The target is a MORN repeat protein from Neisseriaceae; the sequence shown may be one domain of it.

Target sequence: MKKYLFLLINFYIASAWAQQLNHQGCAYQGDVVQNKPHGKGVLTCPDGRIYTGDFVRGEFEGQGQYIVPNQHGILITPFGMNSDKLKNMVLVGHFSRGMAHGKFKVYQDGNYLFNFTFHQGIARDMKLAK

Starting binder, a 93-residue minibinder: DKEKLEKELKNIISYQKIRDEILKAVEKDPEKEKELIKLAEKFAKKYGVKPPKKSDTLEGVLEDLYNFVEDKPDEEAKDFIVDMKKELKKILQ

Predicted complex (target, then binder):
């Protein structure tokens, strides 16, 4: 029992260090290069936005998951739109230089509802899931 | 209702394309701003959009029209979008 407590304490301390990186007013936990998010990580913002995925030099890049907050949902960057109709939805897709690009699957409560098509952070189209 | 949500989101996407086109046009040619404000106000009056007390800026009127599109049923929002896109093309030629 003491053996597991010691291991848990050391693991917890390491996790607490990762929580200290502030990135653009949000809490970042993950891989870091030159004091910037780089690699895999989680960005949690005070307004309830959460990004989980890849970063390059502090920007969303590659595959990622973006959670829209339950309150006044703001999708400005990286999606260039803002709508209360998207509250509690999860957008999954590809990011390039901080902006959504290509097809995004949109989920609510784990159910795949529809997809968006983005071009450099601007929604161009949407279609219901088959 | 999935089909209702789809229609509503498509109208929002279409309006945001119009808004972004207007804002880009003013960035390129600031002299068009007054004409584009008049266009936006014309559409606010035509569709019964309640103006805010001090909505005399382009961005302010565009925000009021966004709220109209978000709140309105599919067919009314569609008619607005088609009509506004047509008039915008005349201004930007």
């Amino acid at each position: 029992m003491k053996k597991y407590l010691f291991l848990l304490i050391n693991f917890y301390i390491a996790s607490a260090w990762a929580q200290q990186l502030n990135h653009q007013g949000c809490a970042y936990q993950g891989d870091v290069v030159q004091n910037k998010p780089h690699g895999k990580g989680v960005l949690t913002c005070p307004d309830g936005r959460i990004y989980t995925g890849d970063f390059v030099r502090g920007e969303f890049e590659g595959q990622g998951q973006y959670i829209v907050p339950n309150q006044h949902g703001i999708l400005i960057t990286p999606f260039g739109m803002n709508s209360d109709k998207l509250k509690n939805m999860v957008l999954v897709g590809h990011f390039s230089r901080g902006m959504a690009h290509g097809k995004f699957k949109v989920y609510q409560d784990g159910n795949y509802l529809f997809n968006f098509t983005f071009h450099q952070g601007i929604a161009r189209d949407m279609k219901l899931a088959k | 209702d999935k089909e209702k949500l789809e229609k509503e989101l498509k109208n929002i996407i279409s309006y945001q394309k119009i808004r972004d086109e207007i804002l880009k046009a003013v960035e390129k040619d600031p002299e068009k701003e007054k004409e584009l404000i008049k266009l936006a106000e014309k559409f606010a009056k035509k569709y019964g959009v309640k103006p805010p007390k001090k909505s005399d800026t382009l961005e302010g009127v565009l925000e009021d029209l966004y709220n109209f599109v978000e709140d309105k049923p599919d067919e009314e929002a569609k008619d607005f979008i088609v009509d506004m896109k047509k008039e915008l093309k005349k201004i930007l030629q």

All structures and all effects on binding described here come from computation, and none has been measured.

The starting design is the first incumbent, meaning the best design so far, and the first mutant carries two mutations in its helix 1, L9S and K17D. In the incumbent, binder L9 packs against target L86, F114, F116 and M126, a thoroughly greasy set of neighbors. Binder K17 lies further along the same helix, where its side chain hydrogen-bonds to the backbone of target R124 and rests against that residue. When L9S and K17D were modeled together, the complex with the target was strongly destabilized, and the incumbent stays. The model no longer settles on a clear placement for the binder, so there are no new contacts to read. A likely reason is that serine is too small and polar to fill leucine's place among those hydrophobic residues, though the pair doesn't show how much K17D adds.

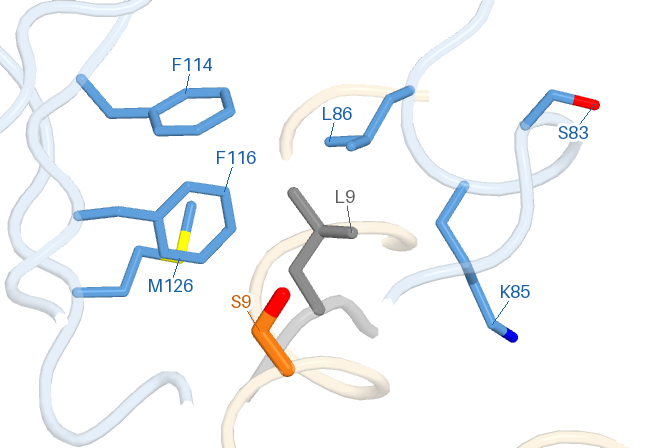
Binder mutation L9S, with the old side chain in gray, the new one in orange, and target residues S83, K85, L86, F114, F116 and M126 in blue. The close-ups each come from a single predicted structure, whose polar contacts are dashed; only those that persist from model to model count as bonds in the text.

The next mutant combines I37L in helix 2 with E70D in helix 3. Binder I37 has no steady contact with the target. Binder E70 is busy: its side chain hydrogen-bonds to target S83 and to the backbone of target D84, while its own backbone hydrogen-bonds to target K85. If the binder is given I37L and E70D, it will likely bind the target better, and this mutant becomes the incumbent. D70 keeps the bond to S83 and the backbone bond to K85, packs against S83, and gains a salt bridge with K85, while the bond to the backbone of D84 goes. The new salt bridge may account for some of the gain, but I37L came along too, and its share is unknown.

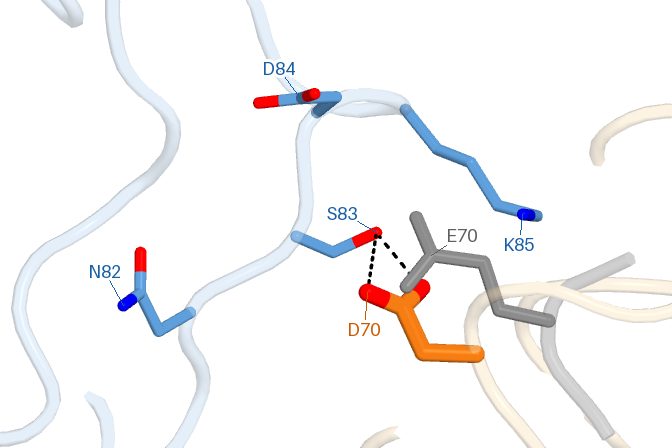
Binder mutation E70D beside target residues N82, S83, D84 and K85.

L5N and K17R come next, both in helix 1. Binder L5 packs on target K85 and F114, and binder K17 again hydrogen-bonds through its side chain to the backbone of target R124. For the L5N and K17R variant, the predicted binding affinity declines by a wide margin, so the incumbent holds its place. No trustworthy arrangement of the complex comes out of the model. Asparagine's polar side chain is probably a poor partner for the aromatic ring of F114, but K17R changed at the same time and can't be cleared.

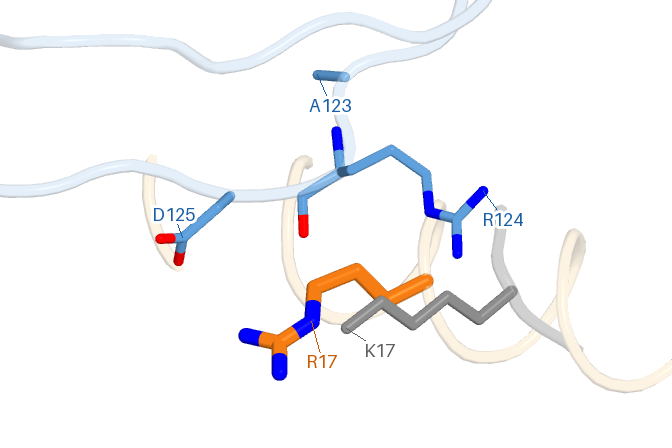
Binder mutation K17R near target residues A123, R124 and D125.

The same leucine changes more gently in the next mutant, L5I, alongside Y66R in helix 3. Binder L5 still touches target K85 and F114, and the side chain of binder Y66 hydrogen-bonds to the backbone of target N82. When L5I and Y66R were modeled, the complex with the target was destabilized, plainly though not drastically, and the incumbent stays. I5 keeps F114 but loses K85. R66 keeps the bond to the backbone of N82 and packs on that residue as well. Elsewhere, binder E8 loses a salt bridge with target K85, and binder D70 now sits close to target D84, a like charge, while also bonding to its backbone. The lost contacts around K85 may explain the drop, and they can't be assigned to either mutation alone.

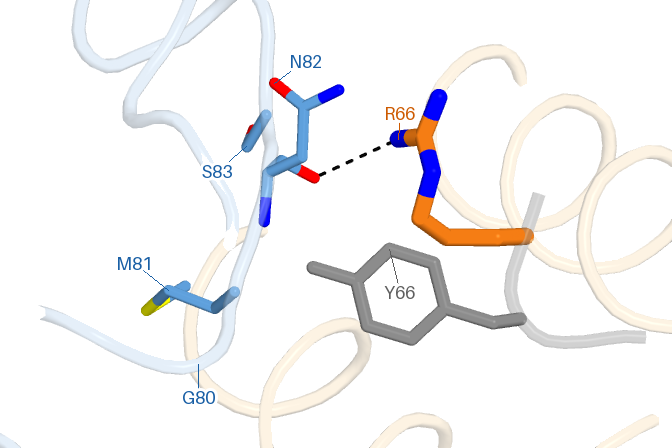
Binder mutation Y66R beside target residues G80, M81, N82 and S83.

Now L9T is paired with Y66F. Binder L9 sits among target K85, L86, F114, F116 and M126; binder Y66 has its hydrogen bond to the backbone of target N82. If the binder is given L9T and Y66F, it will likely bind the target much worse, and the incumbent is kept. The predicted placement is lost again. Threonine, like serine, is smaller and more polar than leucine, which suggests that this pocket wants a larger greasy side chain. What Y66F contributes can't be told from this mutant.

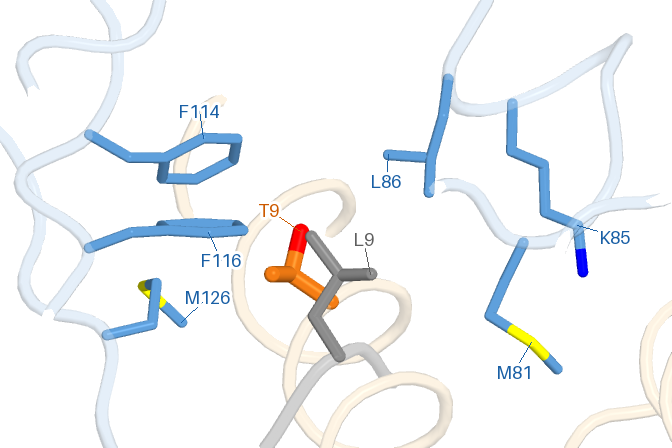
Binder mutation L9T among target residues M81, K85, L86, F114, F116 and M126.

The mutant that follows has E6F in helix 1 and D70E in helix 3, the second restoring the starting residue. Binder E6 packs on target M126 and L128. Binder D70 bonds to S83, packs on it, and pairs with K85 through both a salt bridge and a backbone hydrogen bond. For the E6F and D70E variant, the predicted binding affinity holds steady, so the incumbent doesn't change. F6 keeps M126 and L128 and adds K127. E70 keeps its contacts with S83 and its backbone bond to K85, trading the salt bridge for a side-chain bond to the backbone of D84. An aromatic ring is evidently tolerated beside M126 and L128 here, and either acid seems workable at 70, although one change could be masking the other.

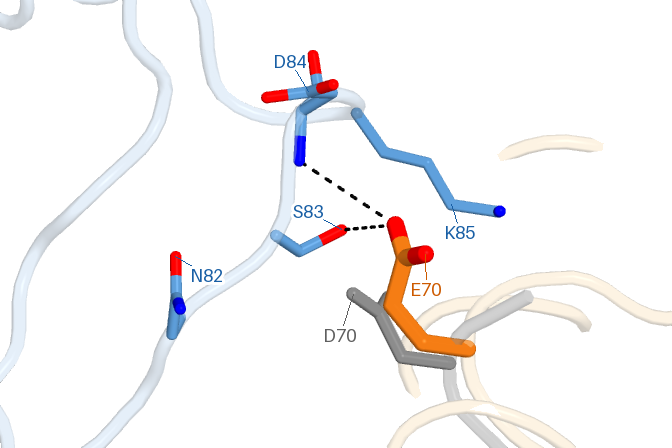
Binder mutation D70E with target residues N82, S83, D84 and K85.

K34E in helix 2 and D74V in helix 4 are next, and neither K34 nor D74 has a steady contact with the target. When K34E and D74V were modeled, the complex with the target was essentially unaffected, and the incumbent stays. The new residues don't touch the target either. Binder E8 loses its salt bridge with target K85 and binder L9 its contact with the same lysine, yet the prediction barely moves. Two positions facing away from the target would be expected to matter little.

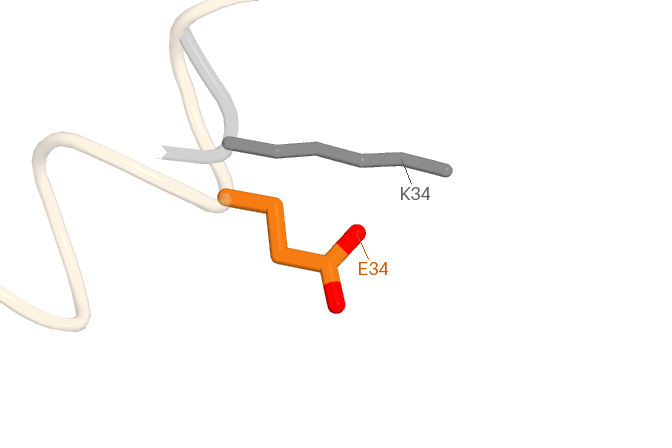
Binder mutation K34E, with no target residue close enough to be drawn.

Helix 1 changes again with Q16S and D20H. The side chain of binder Q16 hydrogen-bonds to the backbone of target G80, and binder D20 forms a salt bridge with target R124. If the binder is given Q16S and D20H, it will likely bind the target better, despite giving up both of those interactions, and this mutant takes over as the incumbent. S16 packs on M81, and H20 packs on I122. Binder I12 now reaches S83, Y66 packs on M81 while losing its bond to the backbone of N82, and D70 bonds to the backbone of D84. The gain may come from better packing around M81 and I122, but the two mutations were not separated.

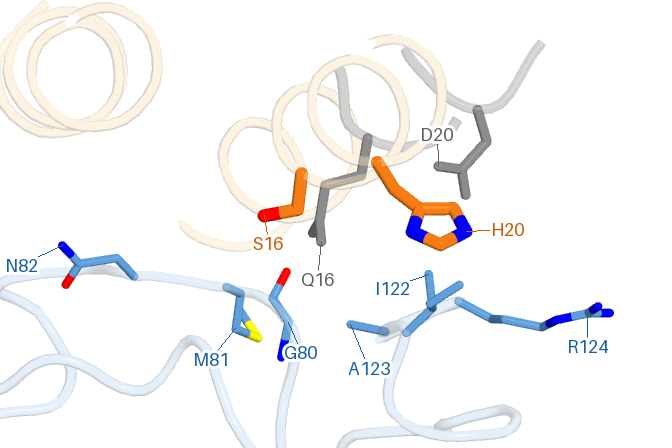
Binder mutations Q16S and D20H near target residues G80, M81, N82, I122, A123 and R124.

Two lysines enter helix 1 in the next mutant, E8K and I13K. Binder E8 packs on target K85, and binder I13 packs on target F116, A123, D125 and M126. For the E8K and I13K variant, the predicted binding affinity declines sharply, and the incumbent stays. The model finds no dependable pose. Both replacements look unfavorable on simple grounds: K8 would put a positive charge near the positive K85, and K13 would bring charge into a largely hydrophobic patch. Which one does more harm is not resolved.

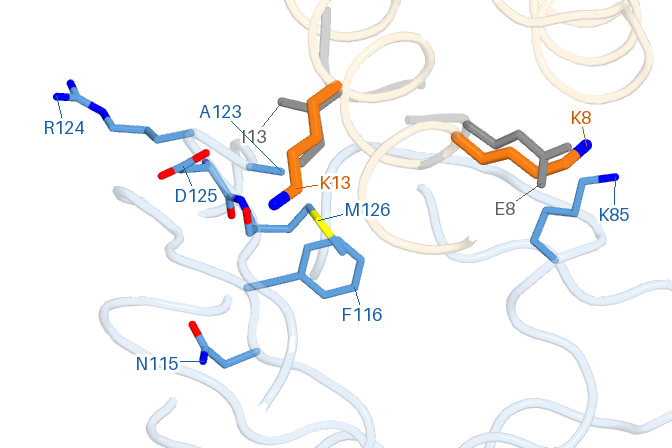
Binder mutations I13K and E8K, with the variant laid onto the earlier design's pose, near target residues K85, N115, F116, A123, R124, D125 and M126.

L5E and K10N follow. Binder L5 packs on target K85 and F114, while binder K10 packs on target M126. When L5E and K10N were modeled, the complex with the target was severely destabilized, so the incumbent is unchanged. Once more there is no settled pose to inspect. A charged glutamate is a likely misfit against F114, even with K85 nearby, though K10N may share the blame.

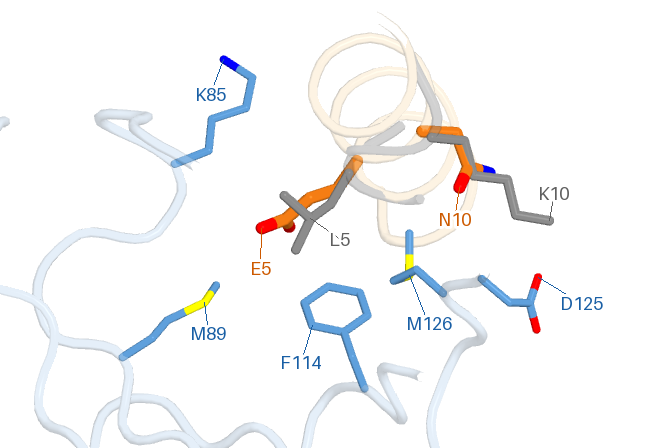
Binder mutations L5E and K10N near target residues K85, M89, F114, D125 and M126.

Position 20 gets an acid again in the mutant with H20E and D83E. Binder H20 packs on target I122; binder D83, in helix 4, has no steady contact with the target. If the binder is given H20E and D83E, it will likely bind the target worse, by a clear but not extreme amount, and the incumbent stays. E20 still packs on I122 and even gains a salt bridge with R124. Binder K24 now lies near R124, a like charge, and I12 loses S83. These contacts don't settle the matter, but they do show that an added salt bridge is no guarantee of a better prediction.

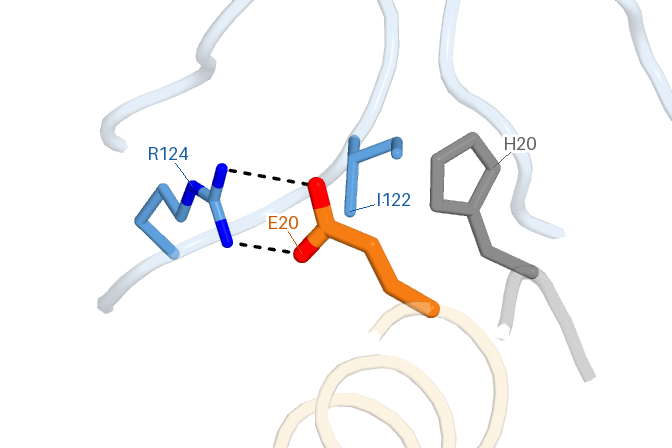
Binder mutation H20E beside target residues I122 and R124.

Valine goes into two helix 1 positions with E6V and H20V. Binder E6 packs on target M126 and L128, and binder H20 on target I122. For the E6V and H20V variant, the predicted binding affinity declines greatly, leaving the incumbent in place. On paper the contacts look healthy: V6 keeps both partners and adds F114, V20 keeps I122, Y66 regains its bond to the backbone of N82, and D70 regains a salt bridge with K85. The only losses are I12 on S83 and D70's bond to the backbone of D84. The contact list doesn't explain a drop this large.

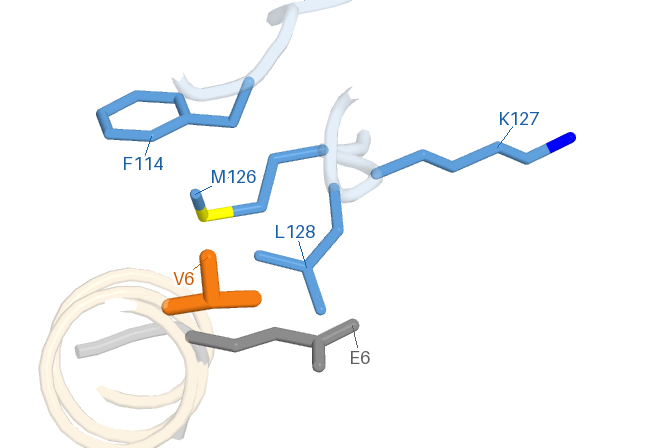
Binder mutation E6V with target residues F114, M126, K127 and L128.

K17R returns, this time with R19M. Binder K17 hydrogen-bonds through its side chain to the backbone of target R124 and packs on that residue, and binder R19 packs on target I76. When K17R and R19M were modeled, the complex with the target was heavily destabilized, and the incumbent stays. R17 still packs on R124 but loses the hydrogen bond, leaving two positive groups close together, while M19 has no steady contact. The lost bond beside a like charge is a plausible part of the trouble, with R19M a possible contributor.

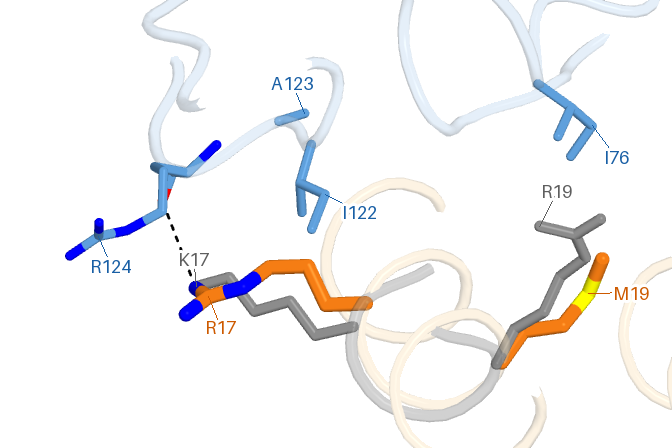
Binder mutations K17R and R19M near target residues I76, I122, A123 and R124.

The next mutant has E3K at the start of helix 1 and D70L in helix 3. Binder E3 makes only slight contact with target L128. Binder D70 bonds to S83 and to the backbone of D84, packs on S83 and K85, and its own backbone bonds to K85, all while sitting near the like charge of D84. If the binder is given E3K and D70L, it will likely bind the target far worse, so the incumbent remains. K3 touches nothing steadily, and L70 only packs on D84 and K85, with every hydrogen bond at this position gone. Leucine can't replace the aspartate side chain's polar bonds, which probably matters, though E3K was present too.

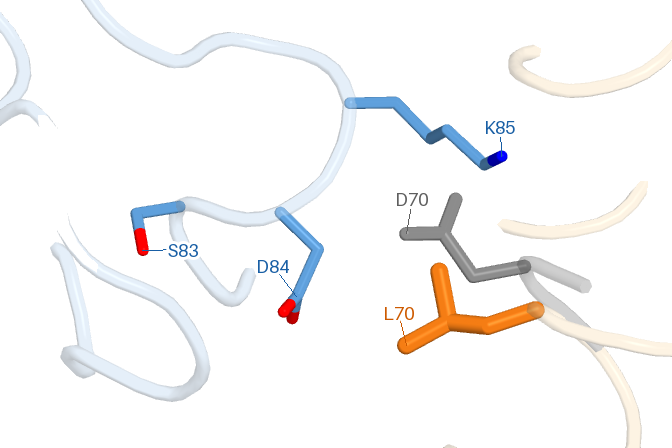
Binder mutation D70L with target residues S83, D84 and K85.

E8Q in helix 1 is now joined by P52E in a loop. Binder E8 packs on target K85, and binder P52 has no steady contact with the target. For the E8Q and P52E variant, the predicted binding affinity improves, and this mutant becomes the incumbent. Q8 still packs on K85, and E52 still touches nothing on the target. The listed contacts are the same before and after, so they don't explain the gain or show which mutation brings it.

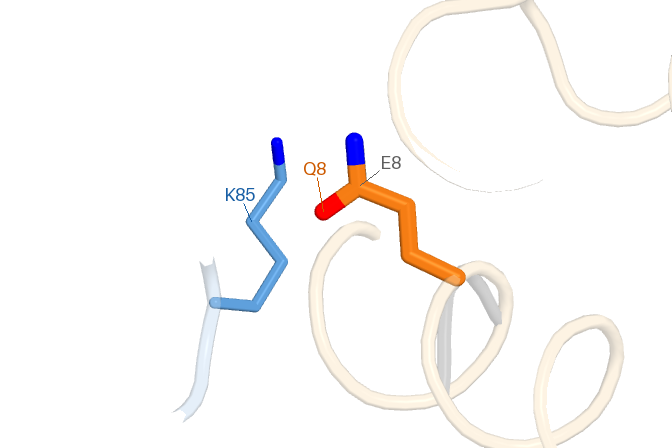
Binder mutation E8Q beside target residue K85.

K17Q comes with E63N, in helix 3. Binder K17 has its side-chain bond to the backbone of target R124 and packs there, and binder E63 hydrogen-bonds to target N82. When K17Q and E63N were modeled, the complex with the target was left about as stable as before, and the incumbent stays. Q17 bonds to the backbone of A123 instead, while N63 has no steady contact. Glutamine is polar enough to find another hydrogen bond, which may be why the positive charge can be spared here.

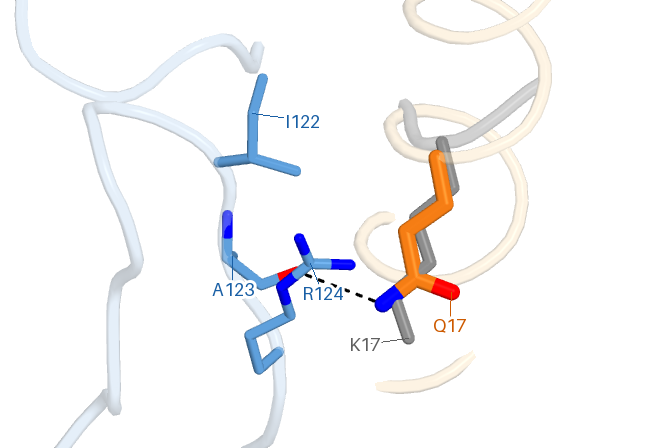
Binder mutation K17Q near target residues I122, A123 and R124.

E52Q and Y66F make up the next mutant. Binder E52 has no steady target contact, and binder Y66 packs on target M81 and N82. If the binder is given E52Q and Y66F, it will likely bind the target no differently, so the incumbent is retained. Q52 remains free of the target, while F66 keeps M81 and N82 and adds I76. The aromatic ring, which both residues share, seems to do most of the work in this setting, with the tyrosine hydroxyl apparently dispensable.

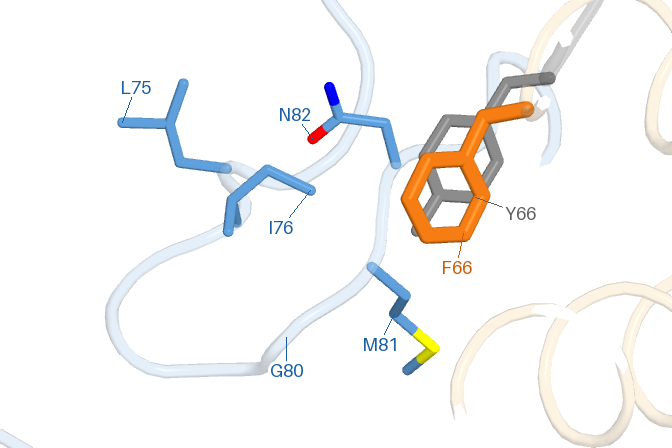
Binder mutation Y66F among target residues L75, I76, G80, M81 and N82.

Helix 3 then takes E63A and D70F together. Binder E63 hydrogen-bonds to target N82; binder D70 has its bonds to S83 and the backbone of D84, plus its own backbone bond to K85. For the E63A and D70F variant, the predicted binding affinity declines dramatically, and the incumbent stays. The binder shifts on the target. A63 packs on I76 and N82, and F70 packs on K85 and L86, but the hydrogen bonds at 70 disappear, and binder L5, E6 and Q8 each lose a contact. Phenylalanine, like leucine, can't make aspartate's polar side-chain bonds, a likely factor in the decline, though E63A may also contribute.

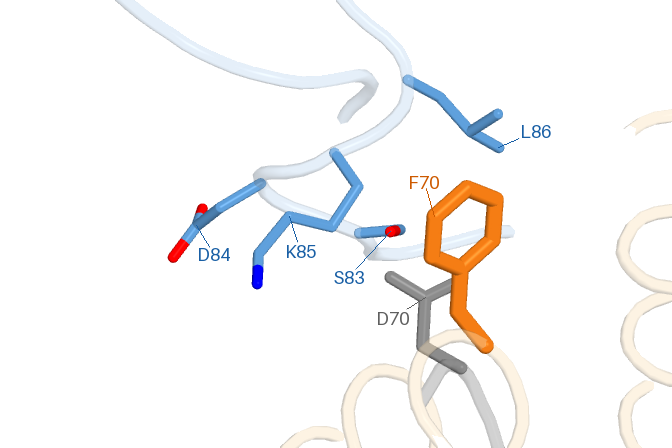
Binder mutation D70F beside target residues S83, D84, K85 and L86.

The last mutant carries H20L in helix 1 and K53N in a loop. Binder H20 packs on target I122, and binder K53 has no steady contact with the target. When H20L and K53N were modeled, the complex with the target was destabilized, to a plain degree, and the incumbent stands. L20 still packs on I122, and N53 still touches nothing. S16 gains M81 and D70 packs on K85, so the contacts give no clear reason for the loss.

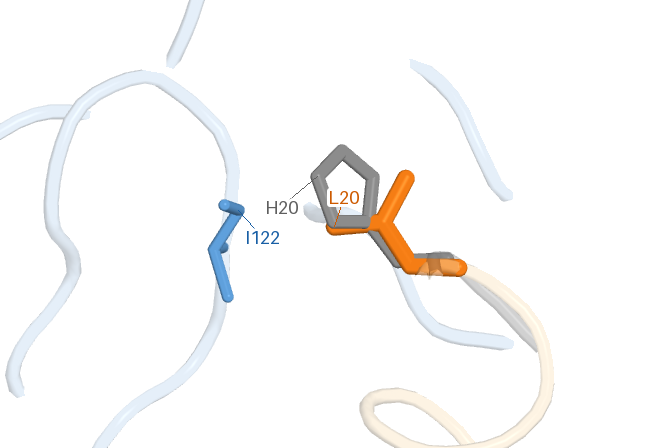
Binder mutation H20L beside target residue I122.

The overall best is therefore the mutant that brought in E8Q and P52E, which also carries I37L, E70D, Q16S and D20H. It is predicted to bind far better than the starting design, in a pose the model holds with confidence.

Final binder: DKEKLEKQLKNIISYSKIRHEILKAVEKDPEKEKELLKLAEKFAKKYGVKPEKKSDTLEGVLEDLYNFVDDKPDEEAKDFIVDMKKELKKILQ

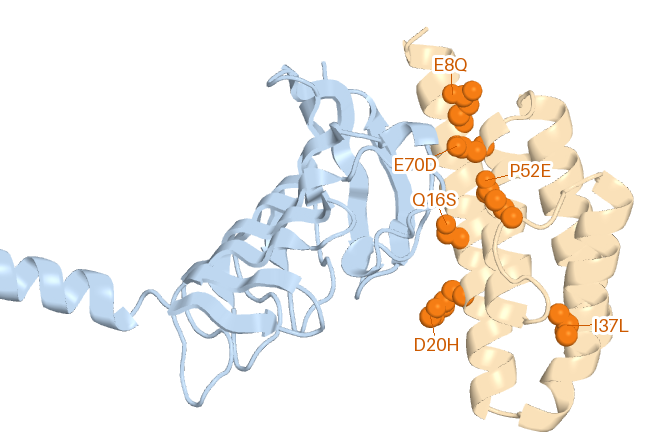
The whole final complex, with the target in pale blue, the binder in pale orange, and the side chains that differ from the start shown as orange spheres.

What this target wants, as far as the predictions show, is a greasy stripe along binder helix 1 with polar groups at its edges. The predictions favor leucine at binder 5 and 9, facing target K85, L86, F114 and M126, and isoleucine at 13, against target F116, A123 and M126. Every polar or charged replacement tried at these three positions came with a large predicted loss, always beside a second mutation. Even isoleucine at 5 was in a mutant that fared worse.

Near target K85, the predictions favor glutamine at binder 8 and speak against lysine. At binder 70 they favor a short acid that can bond to target S83 and the backbone of D84; glutamate held level in one pair, while leucine and phenylalanine both accompanied large losses. At binder 66 they favor an aromatic ring against target M81 and N82, with phenylalanine a reasonable substitute for tyrosine in the later background.

Beside target R124, lysine at binder 17 is the safe choice and glutamine looks acceptable, while arginine was in two badly weakened mutants. At binder 20, next to target I122, histidine is favored over the glutamate, valine and leucine tried after it, for reasons the contacts leave open. Binder 6 accepts glutamate or phenylalanine, but valine there came with a steep loss that H20V may share.

The broader caution is to avoid polar groups in the hydrophobic stripe and greasy ones at binder 70, and not to judge a mutation by its contact count alone. Because the mutations came in pairs, testing them singly, above all those at 8, 16, 20 and 52, would show which ones the predicted gains depend on.